Q: What is the target?

A: Elongin-B, a ubiquitin-like protein that partners with Elongin-C. The binder is a nanobody.

Q: Here is the target sequence: MDVFLMIRRHKTTIFTDAKESSTVFELKRIVEGILKRPPDEQRLYKDDQLLDDGKTLGECGFTSQTARPQAPATVGLAFRAEDTFEALCIEPFSSPPELPDVMKPQDSGSSANEQAVQ

And the starting nanobody: QVQLVESGGGSVQAGGSLRLSCAASGSFSSITALGWFRQAPGKEREGVAALWRPGGGAYYANSVKGRFTVSLDNAKNTVYLQMNSLKPEDTALYYCAASIPSFYVWGDENYMNYWGQGTQVTVSA

Folding the sequences together gives this model.
């Protein structure tokens, strides 16, 4: 089962998908490939809860029902500086609650600028 | 390989509209995100609008939200940027960009794999 995620730290937002059966550690490897920080310098969060490397995303509450293509779930990200991790801090998108997002009822060549009411 | 060709730039008075097009050729189906960036004179290039295809969502910089709309025509392999209520601050060279990886980093030009050459938009007061 696929889960759709926004991995967010400060002003950075990464959109990605993963398997519900993937571990938190495997998600840290994805972050490493993108942001070039190794897993031992990362903390991942659901809301304010620190996630354990050995748990699956599904065990952490990221499921295909709650992490949908049109409404990706947020994974918080914090990095370690030297011996201490920064506090989790996610800047809002500079405006927008309103990536309310869209799902097209059929996927032919329509725009993705808004949910299709079909 | 993907080639991106922008068109539709030009000069317009404040309050006017323009529609930019970005025609993609090559492996269009492999593109996971398409976005528009702009660079005003003396400024850094910034993300304007983007489309993340797996999620189907469209995303906008705060400065253009409500005025610009990004859309995709899969039949023509073309992404559009409809720009309404244009302001002099929108004057810039506008670039289309595309990424292949299964992820997308909002607004970060360093993660885009393909770029067009840009089309100039000039908005006079």
């Amino acid at each position: 089962m696929d889960v759709f995620l926004m991995i967010r730290r400060h002003k950075t937002t990464i959109f990605t998908d993963a398997k519900e059966s993937s571990t938190v550690f495997e998600l840290k490897r994805i972050v490493e490939g993108i942001l070039k920080r190794p897993p031992d310098e990362q903390r991942l969060y659901k809301d304010d809860q620190l996630l354990d490397d050995g748990k699956t995303l599904g065990e952490c509450g990221f499921t295909s029902q709650t992490a949908r293509p049109q409404a990706p779930a947020t994974v918080g990200l914090a990095f370690r500086a030297e011996d201490t991790f920064e506090a989790l801090c996610i800047e809002p998108f500079s405006s927008p609650p309103e990536l309310p997002d869209v799902m097209k009822p059929q996927d032919s060549g329509s725009s993705a600028n808004e949910q299709a009411v079909q | 390989q993907v080639q991106l060709v922008e068109s539709g730039g030009g000069s317009v008075q404040a309050g006017g509209s323009l529609r930019l097009s970005c025609a993609a050729s090559g492996s269009f189906s492999s593109i996971t995100a398409l976005g528009w960036f702009r660079q005003a004179p003396g400024k850094e290039r910034e993300g304007v609008a983007a489309l993340w295809r797996p999620g189907g969502g469209a995303y906008y910089a705060n400065s253009v939200k409500g005025r610009f709309t990004v859309s995709l025509d899969n039949a023509k392999n073309t992404v559009y940027l409809q720009m309404n209520s244009l302001k002099p601050e929108d004057t810039a060279l506008y670039y289309c960009a595309a990424s292949i990886p299964s992820f997308y980093v909002w607004g970060d030009e360093n993660y885009m794999n393909y770029w067009g050459q840009g089309t100039q938009v000039t908005v006079s007061a």

Where do they meet?

A: Mainly along the target strand from Thr13 to Thr16, with nearby Phe4, helix residue Ile34 and a loop around Ser95. The binder contributes CDR2, CDR3 and some framework, numbered sequentially rather than by an antibody scheme. No binder here has been made or tested; structures and outcomes alike are computed.

Q: The first trial mutates the binder's CDR3, tyrosine 104 to arginine. The tyrosine rests against target Phe15, and their backbones hydrogen-bond. What is the binding outcome?

A: A large predicted reduction, with no reliable placement of the binder. A charged side chain probably suits that hydrophobic ring poorly. The starting design remains the parent, the best so far, on which each trial builds.

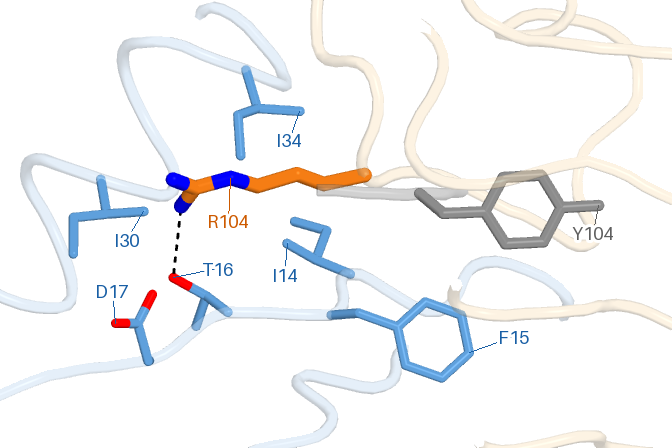
Tyrosine 104 to arginine near target Phe15, with the old side chain gray, the new one orange and target residues blue. In every panel, a dashed line is a polar contact in that particular model; a bond that most other predictions lack is treated as absent in the text.

Q: Summarise the consequence of phenylalanine 103 to tryptophan, a CDR3 residue touching target Ile34.

A: Greatly enhanced predicted binding, making this the parent. Tryptophan reaches target Thr16 as well as Ile34, so its larger ring may bridge strand and helix. The binder shifts, giving up its Lys65 salt bridge to target Glu98.

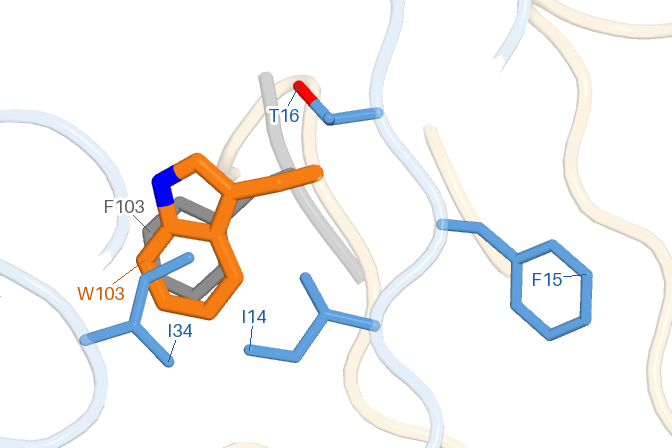
Phenylalanine 103 to tryptophan near target Thr16 and Ile34, with the old binder overlaid on the new pose.

Q: Predict the effect of isoleucine 100 to valine, at a CDR3 position without lasting target contact.

A: Probably no change in engagement, and the parent stays. The pose moves, but valine makes no stable contact either, which may be why trimming matters little.

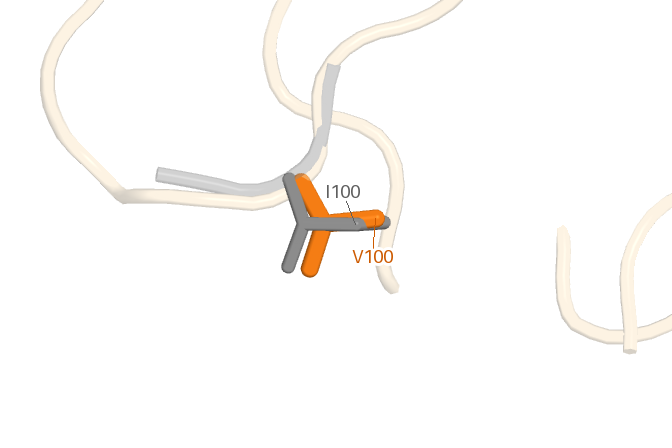
Isoleucine 100 to valine, with the old binder overlaid on the new pose and no target residue close enough to draw.

Q: Would glycine 55 to serine be a gain or a loss? This CDR2 glycine only grazes target Phe4, Pro69 and Gln70.

A: A predicted gain, and it is carried forward. In an adjusted pose, serine settles against Phe4 and Pro69, plausibly filling space that glycine leaves empty.

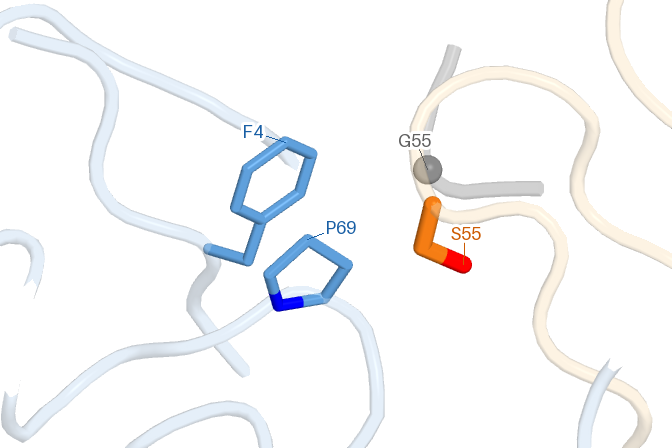
Glycine 55 to serine beside target Phe4 and Pro69.

Q: What is the outcome of tyrosine 104 to methionine, at the residue lying against target Phe15?

A: No meaningful shift in predicted binding, so tyrosine stays. Although the binder moves, methionine keeps the packing and the backbone hydrogen bond. A flexible hydrophobic chain can apparently replace the ring.

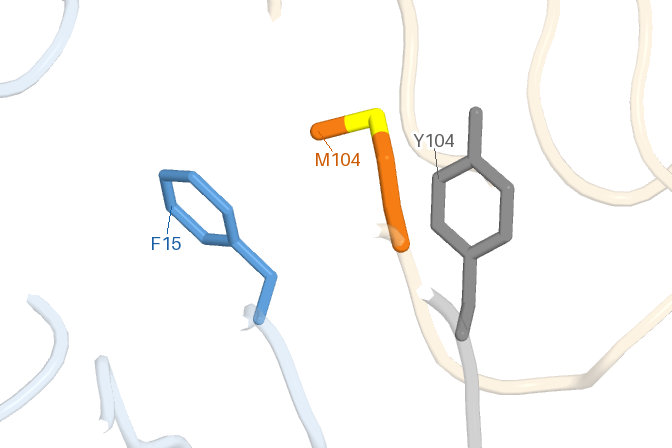
Tyrosine 104 to methionine beside target Phe15.

Q: Summarise the consequence of tryptophan 103 to phenylalanine with tyrosine 111 to aspartate. The tryptophan touches target Thr16 and Ile34; the tyrosine, also in CDR3, leans on Ile34 and hydrogen-bonds to its backbone.

A: Sharply reduced predicted binding, without a dependable pose; the parent stands. Undoing the tryptophan probably costs something, and aspartate seems ill suited to hydrophobic Ile34, but this trial cannot apportion the loss.

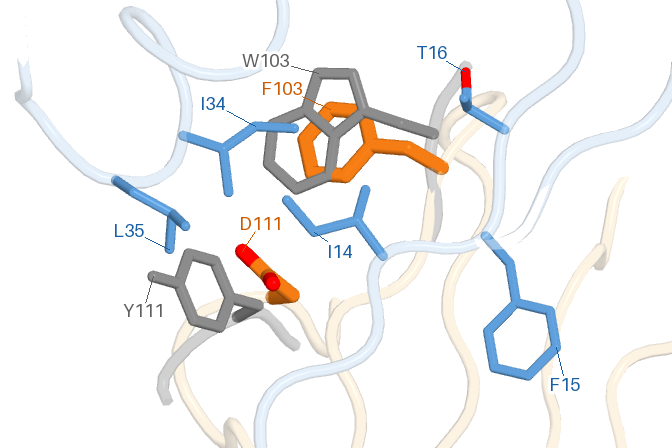
Tryptophan 103 to phenylalanine and tyrosine 111 to aspartate near target Thr16, Ile34 and Leu35.

Q: Predict the effect of proline 54 to isoleucine with tryptophan 103 to isoleucine. The CDR2 proline brushes target Phe4 and Asp17, while the tryptophan spans Thr16 and Ile34.

A: Probably much weaker engagement, so neither is kept. No trustworthy pose emerges. Isoleucine may be too short to span that gap, or removing proline may loosen CDR2.

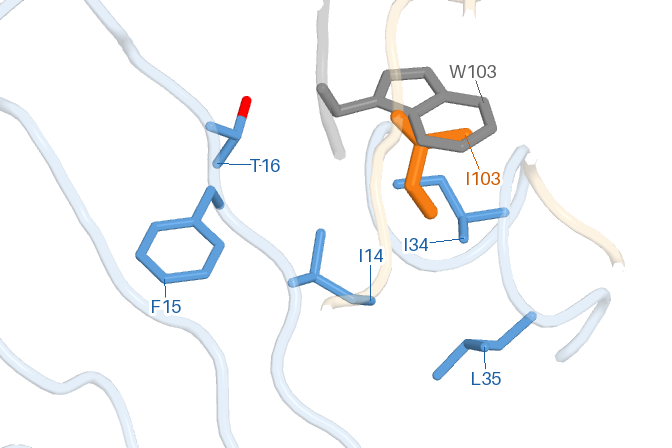
Tryptophan 103 to isoleucine near target Thr16 and Ile34, with the variant overlaid on the parent's pose.

Q: Is glycine 56 to glutamine with tyrosine 59 to lysine a gain or a loss? In CDR2, the glycine skims target Gln70 and the tyrosine sits on Phe15.

A: A large predicted loss, leaving the parent unchanged. The binder shifts, glutamine finds no stable contact, and lysine meets target Phe93 instead of Phe15. Losing hydrophobic cover on Phe15 could be responsible, as could losing glycine's flexibility.

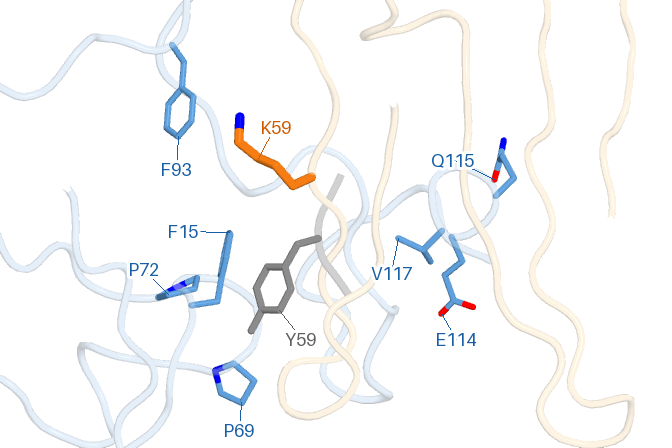
Tyrosine 59 to lysine near target Phe15 and Phe93.

Q: What is the outcome of tyrosine 104 to isoleucine, again where the binder packs and pairs backbones with target Phe15?

A: A large predicted reduction, with no convincing pose, so tyrosine stays. Since methionine is tolerated, hydrophobicity alone seems insufficient; isoleucine's branch next to the backbone may crowd the pairing.

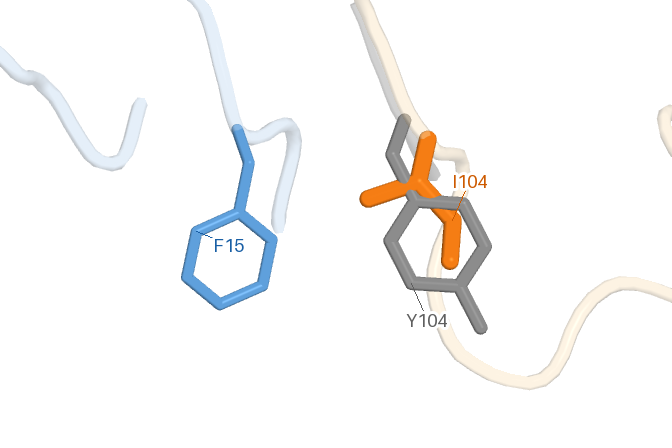
Tyrosine 104 to isoleucine beside target Phe15, with the variant overlaid on the parent's pose.

Q: Summarise the consequence of tyrosine 104 to tryptophan at that same Phe15 contact.

A: Reduced predicted binding, and the parent holds. Tryptophan retains both packing and hydrogen bond, so the contacts do not explain the drop. Its bulk may force the accompanying change in pose.

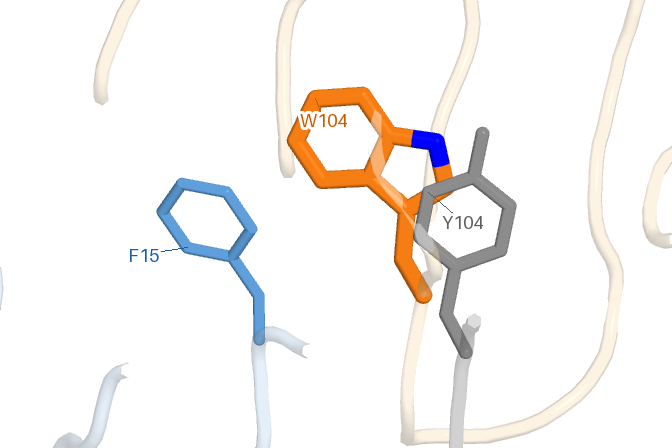
Tyrosine 104 to tryptophan beside target Phe15.

Q: Predict the effect of tryptophan 52 to leucine with tyrosine 104 to serine. The CDR2 tryptophan covers target Phe4, Phe15, Thr16 and Asp17; the tyrosine adjoins Phe15.

A: Probably much weaker engagement, and both are dropped. The binder has no reliable pose. Shrinking both side chains likely strips packing from around Phe15, though their separate effects are unknown.

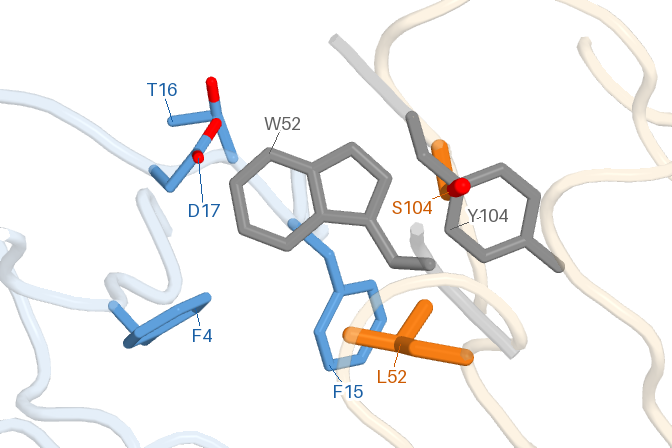
Tryptophan 52 to leucine and tyrosine 104 to serine near target Phe4, Phe15, Thr16 and Asp17.

Q: Would glycine 57 to leucine with tyrosine 59 to valine be a gain or a loss? This CDR2 glycine has no lasting target contact, and the tyrosine touches Phe15.

A: A predicted gain, and the pair enters the parent. With the binder repositioned, leucine contacts target Phe15, Gln70 and Pro72, while valine keeps Phe15 and adds Pro97. Together they probably extend the hydrophobic interface.

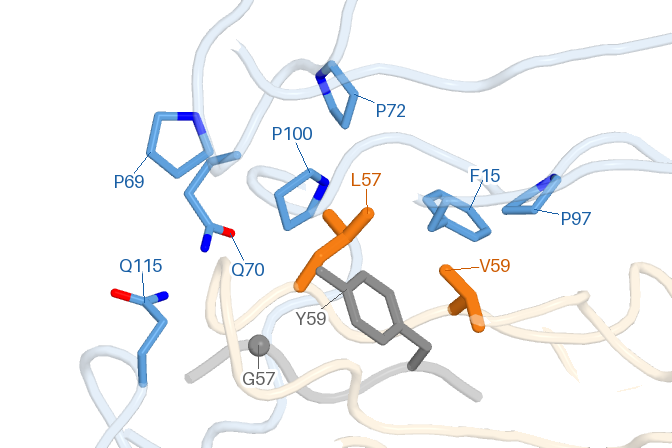
Glycine 57 to leucine and tyrosine 59 to valine near target Phe15, Gln70, Pro72 and Pro97.

Q: What is the outcome of leucine 57 to asparagine, where leucine meets target Phe15, Gln70 and Pro72?

A: A predicted reduction, so leucine stays. Asparagine keeps Pro72 and hydrogen-bonds to the target's Pro69 backbone, but leaves Phe15. As the pose changes, the backbones of binder Ser55 and Gly56 lose hydrogen bonds to target Gln70. The new bond seemingly cannot compensate.

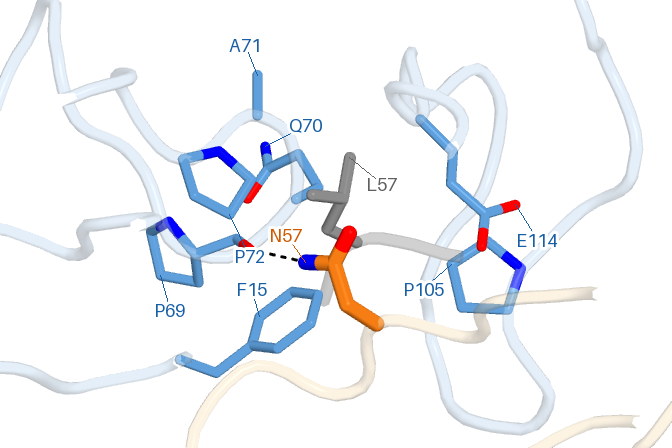
Leucine 57 to asparagine near target Phe15, Pro69, Gln70 and Pro72.

Q: Summarise the consequence of tryptophan 52 to tyrosine. In this parent, the tryptophan lies against target Phe4, Phe15 and Thr16.

A: Essentially unaltered predicted binding; tryptophan is retained. Tyrosine loses Phe4 but hydrogen-bonds to the target's Asp17 backbone, and the shifted binder's Trp103 leaves Thr16. These changes may roughly cancel.

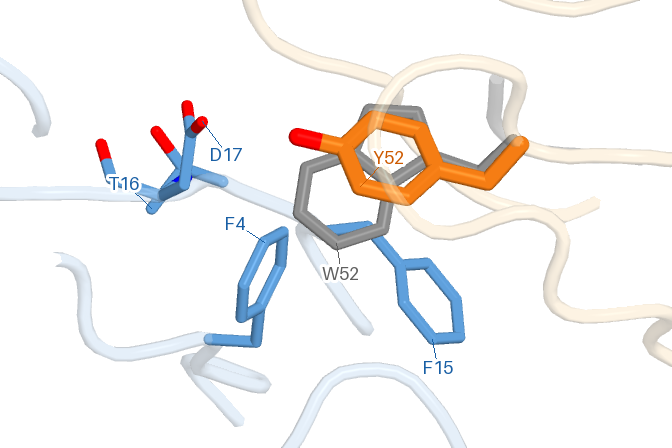
Tryptophan 52 to tyrosine near target Phe4, Phe15, Thr16 and Asp17, with the old binder overlaid on the new pose.

Q: Predict the effect of leucine 57 to glutamate, at the contact with target Phe15, Gln70 and Pro72.

A: Probably much weaker engagement, and the parent stands. Glutamate holds only Phe15. The binder moves, bringing its Trp52 onto target Asp17, but Ser55 and Gly56 again lose their hydrogen bonds to target Gln70. Burying charge here is likely costlier than burying neutral asparagine.

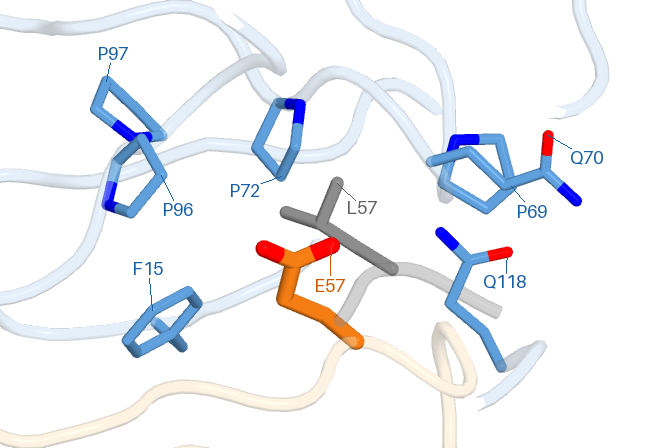
Leucine 57 to glutamate near target Phe15, Gln70 and Pro72.

Q: Is leucine 57 to glycine with alanine 58 to serine a gain or a loss? The leucine touches target Phe15, Gln70 and Pro72; the alanine has no stable target contact.

A: A predicted loss, so neither is adopted. Neither new residue holds the target, and in the altered pose binder Gly56 loses its bond to target Gln70. Missing leucine packing is the likely cause, though serine may contribute.

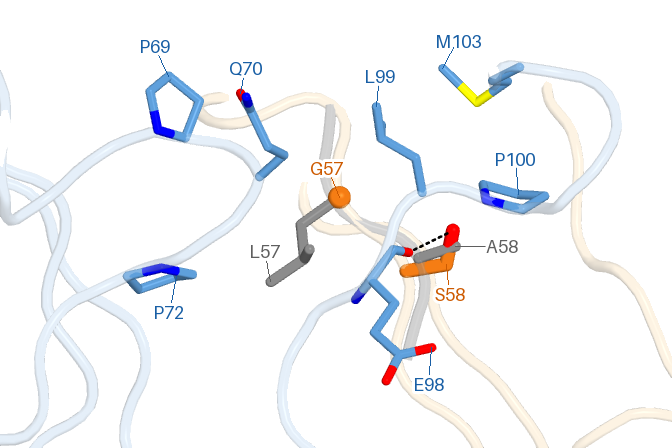
Leucine 57 to glycine and alanine 58 to serine near target Pro69, Gln70 and Pro72.

Q: What is the outcome of tryptophan 106 to tyrosine? This CDR3 residue's backbone hydrogen-bonds to that of target Thr13.

A: A large predicted reduction, so tryptophan stays. Tyrosine keeps the bond and even touches target Phe15 in a shifted pose, leaving the loss unexplained by contacts. Tryptophan may help shape CDR3.

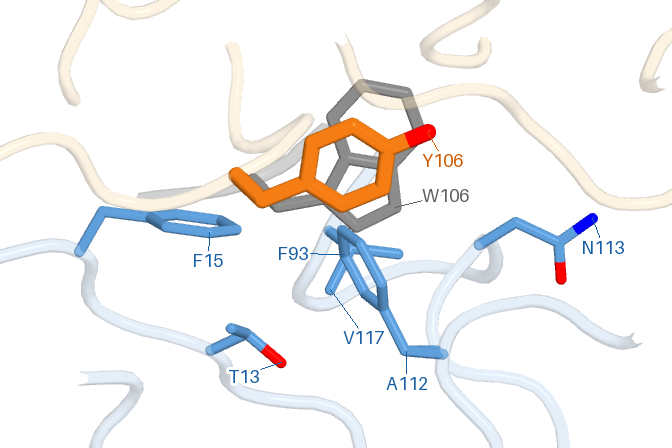
Tryptophan 106 to tyrosine near target Thr13 and Phe15, with the old binder overlaid on the new pose.

Q: Which design is best overall?

A: The one combining glycine 55 to serine, glycine 57 to leucine, tyrosine 59 to valine and phenylalanine 103 to tryptophan. It is predicted to bind far better than the start, with a confidently modelled interface.

Its sequence is: QVQLVESGGGSVQAGGSLRLSCAASGSFSSITALGWFRQAPGKEREGVAALWRPSGLAVYANSVKGRFTVSLDNAKNTVYLQMNSLKPEDTALYYCAASIPSWYVWGDENYMNYWGQGTQVTVSA

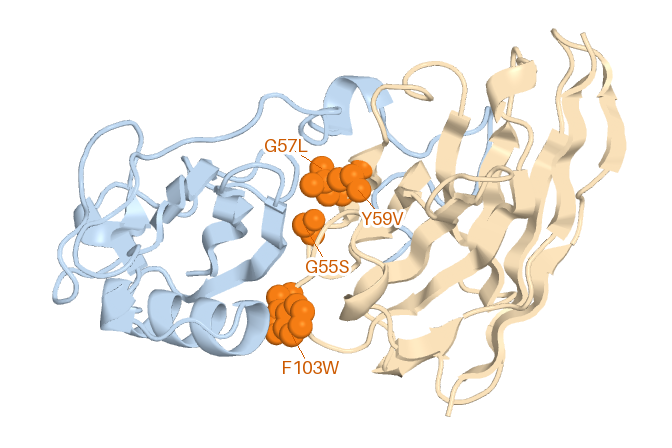
The final complex, with the target pale blue, the binder pale orange and side chains differing from the start as orange spheres.

Q: What does this target want from a binder?

A: The predictions favor hydrophobic packing around target Phe15, supplied by binder positions 52, 57, 59 and 104. They prefer tryptophan or tyrosine at 52, leucine at 57 alongside valine at 59, and tyrosine or methionine at 104. The backbones of binder 104 and 106 pair with the target strand, and 106 favors tryptophan over tyrosine.

On one flank, binder Trp103 bridges target Thr16 and Ile34, with binder Tyr111 also holding Ile34. On the other, the binder's small Ser55 and Gly56 hydrogen-bond to the target loop at Pro69 and Gln70.

The predictions argue against charged residues near Phe15, polar replacements at 57, isoleucine or tryptophan at 104, and smaller side chains at 103.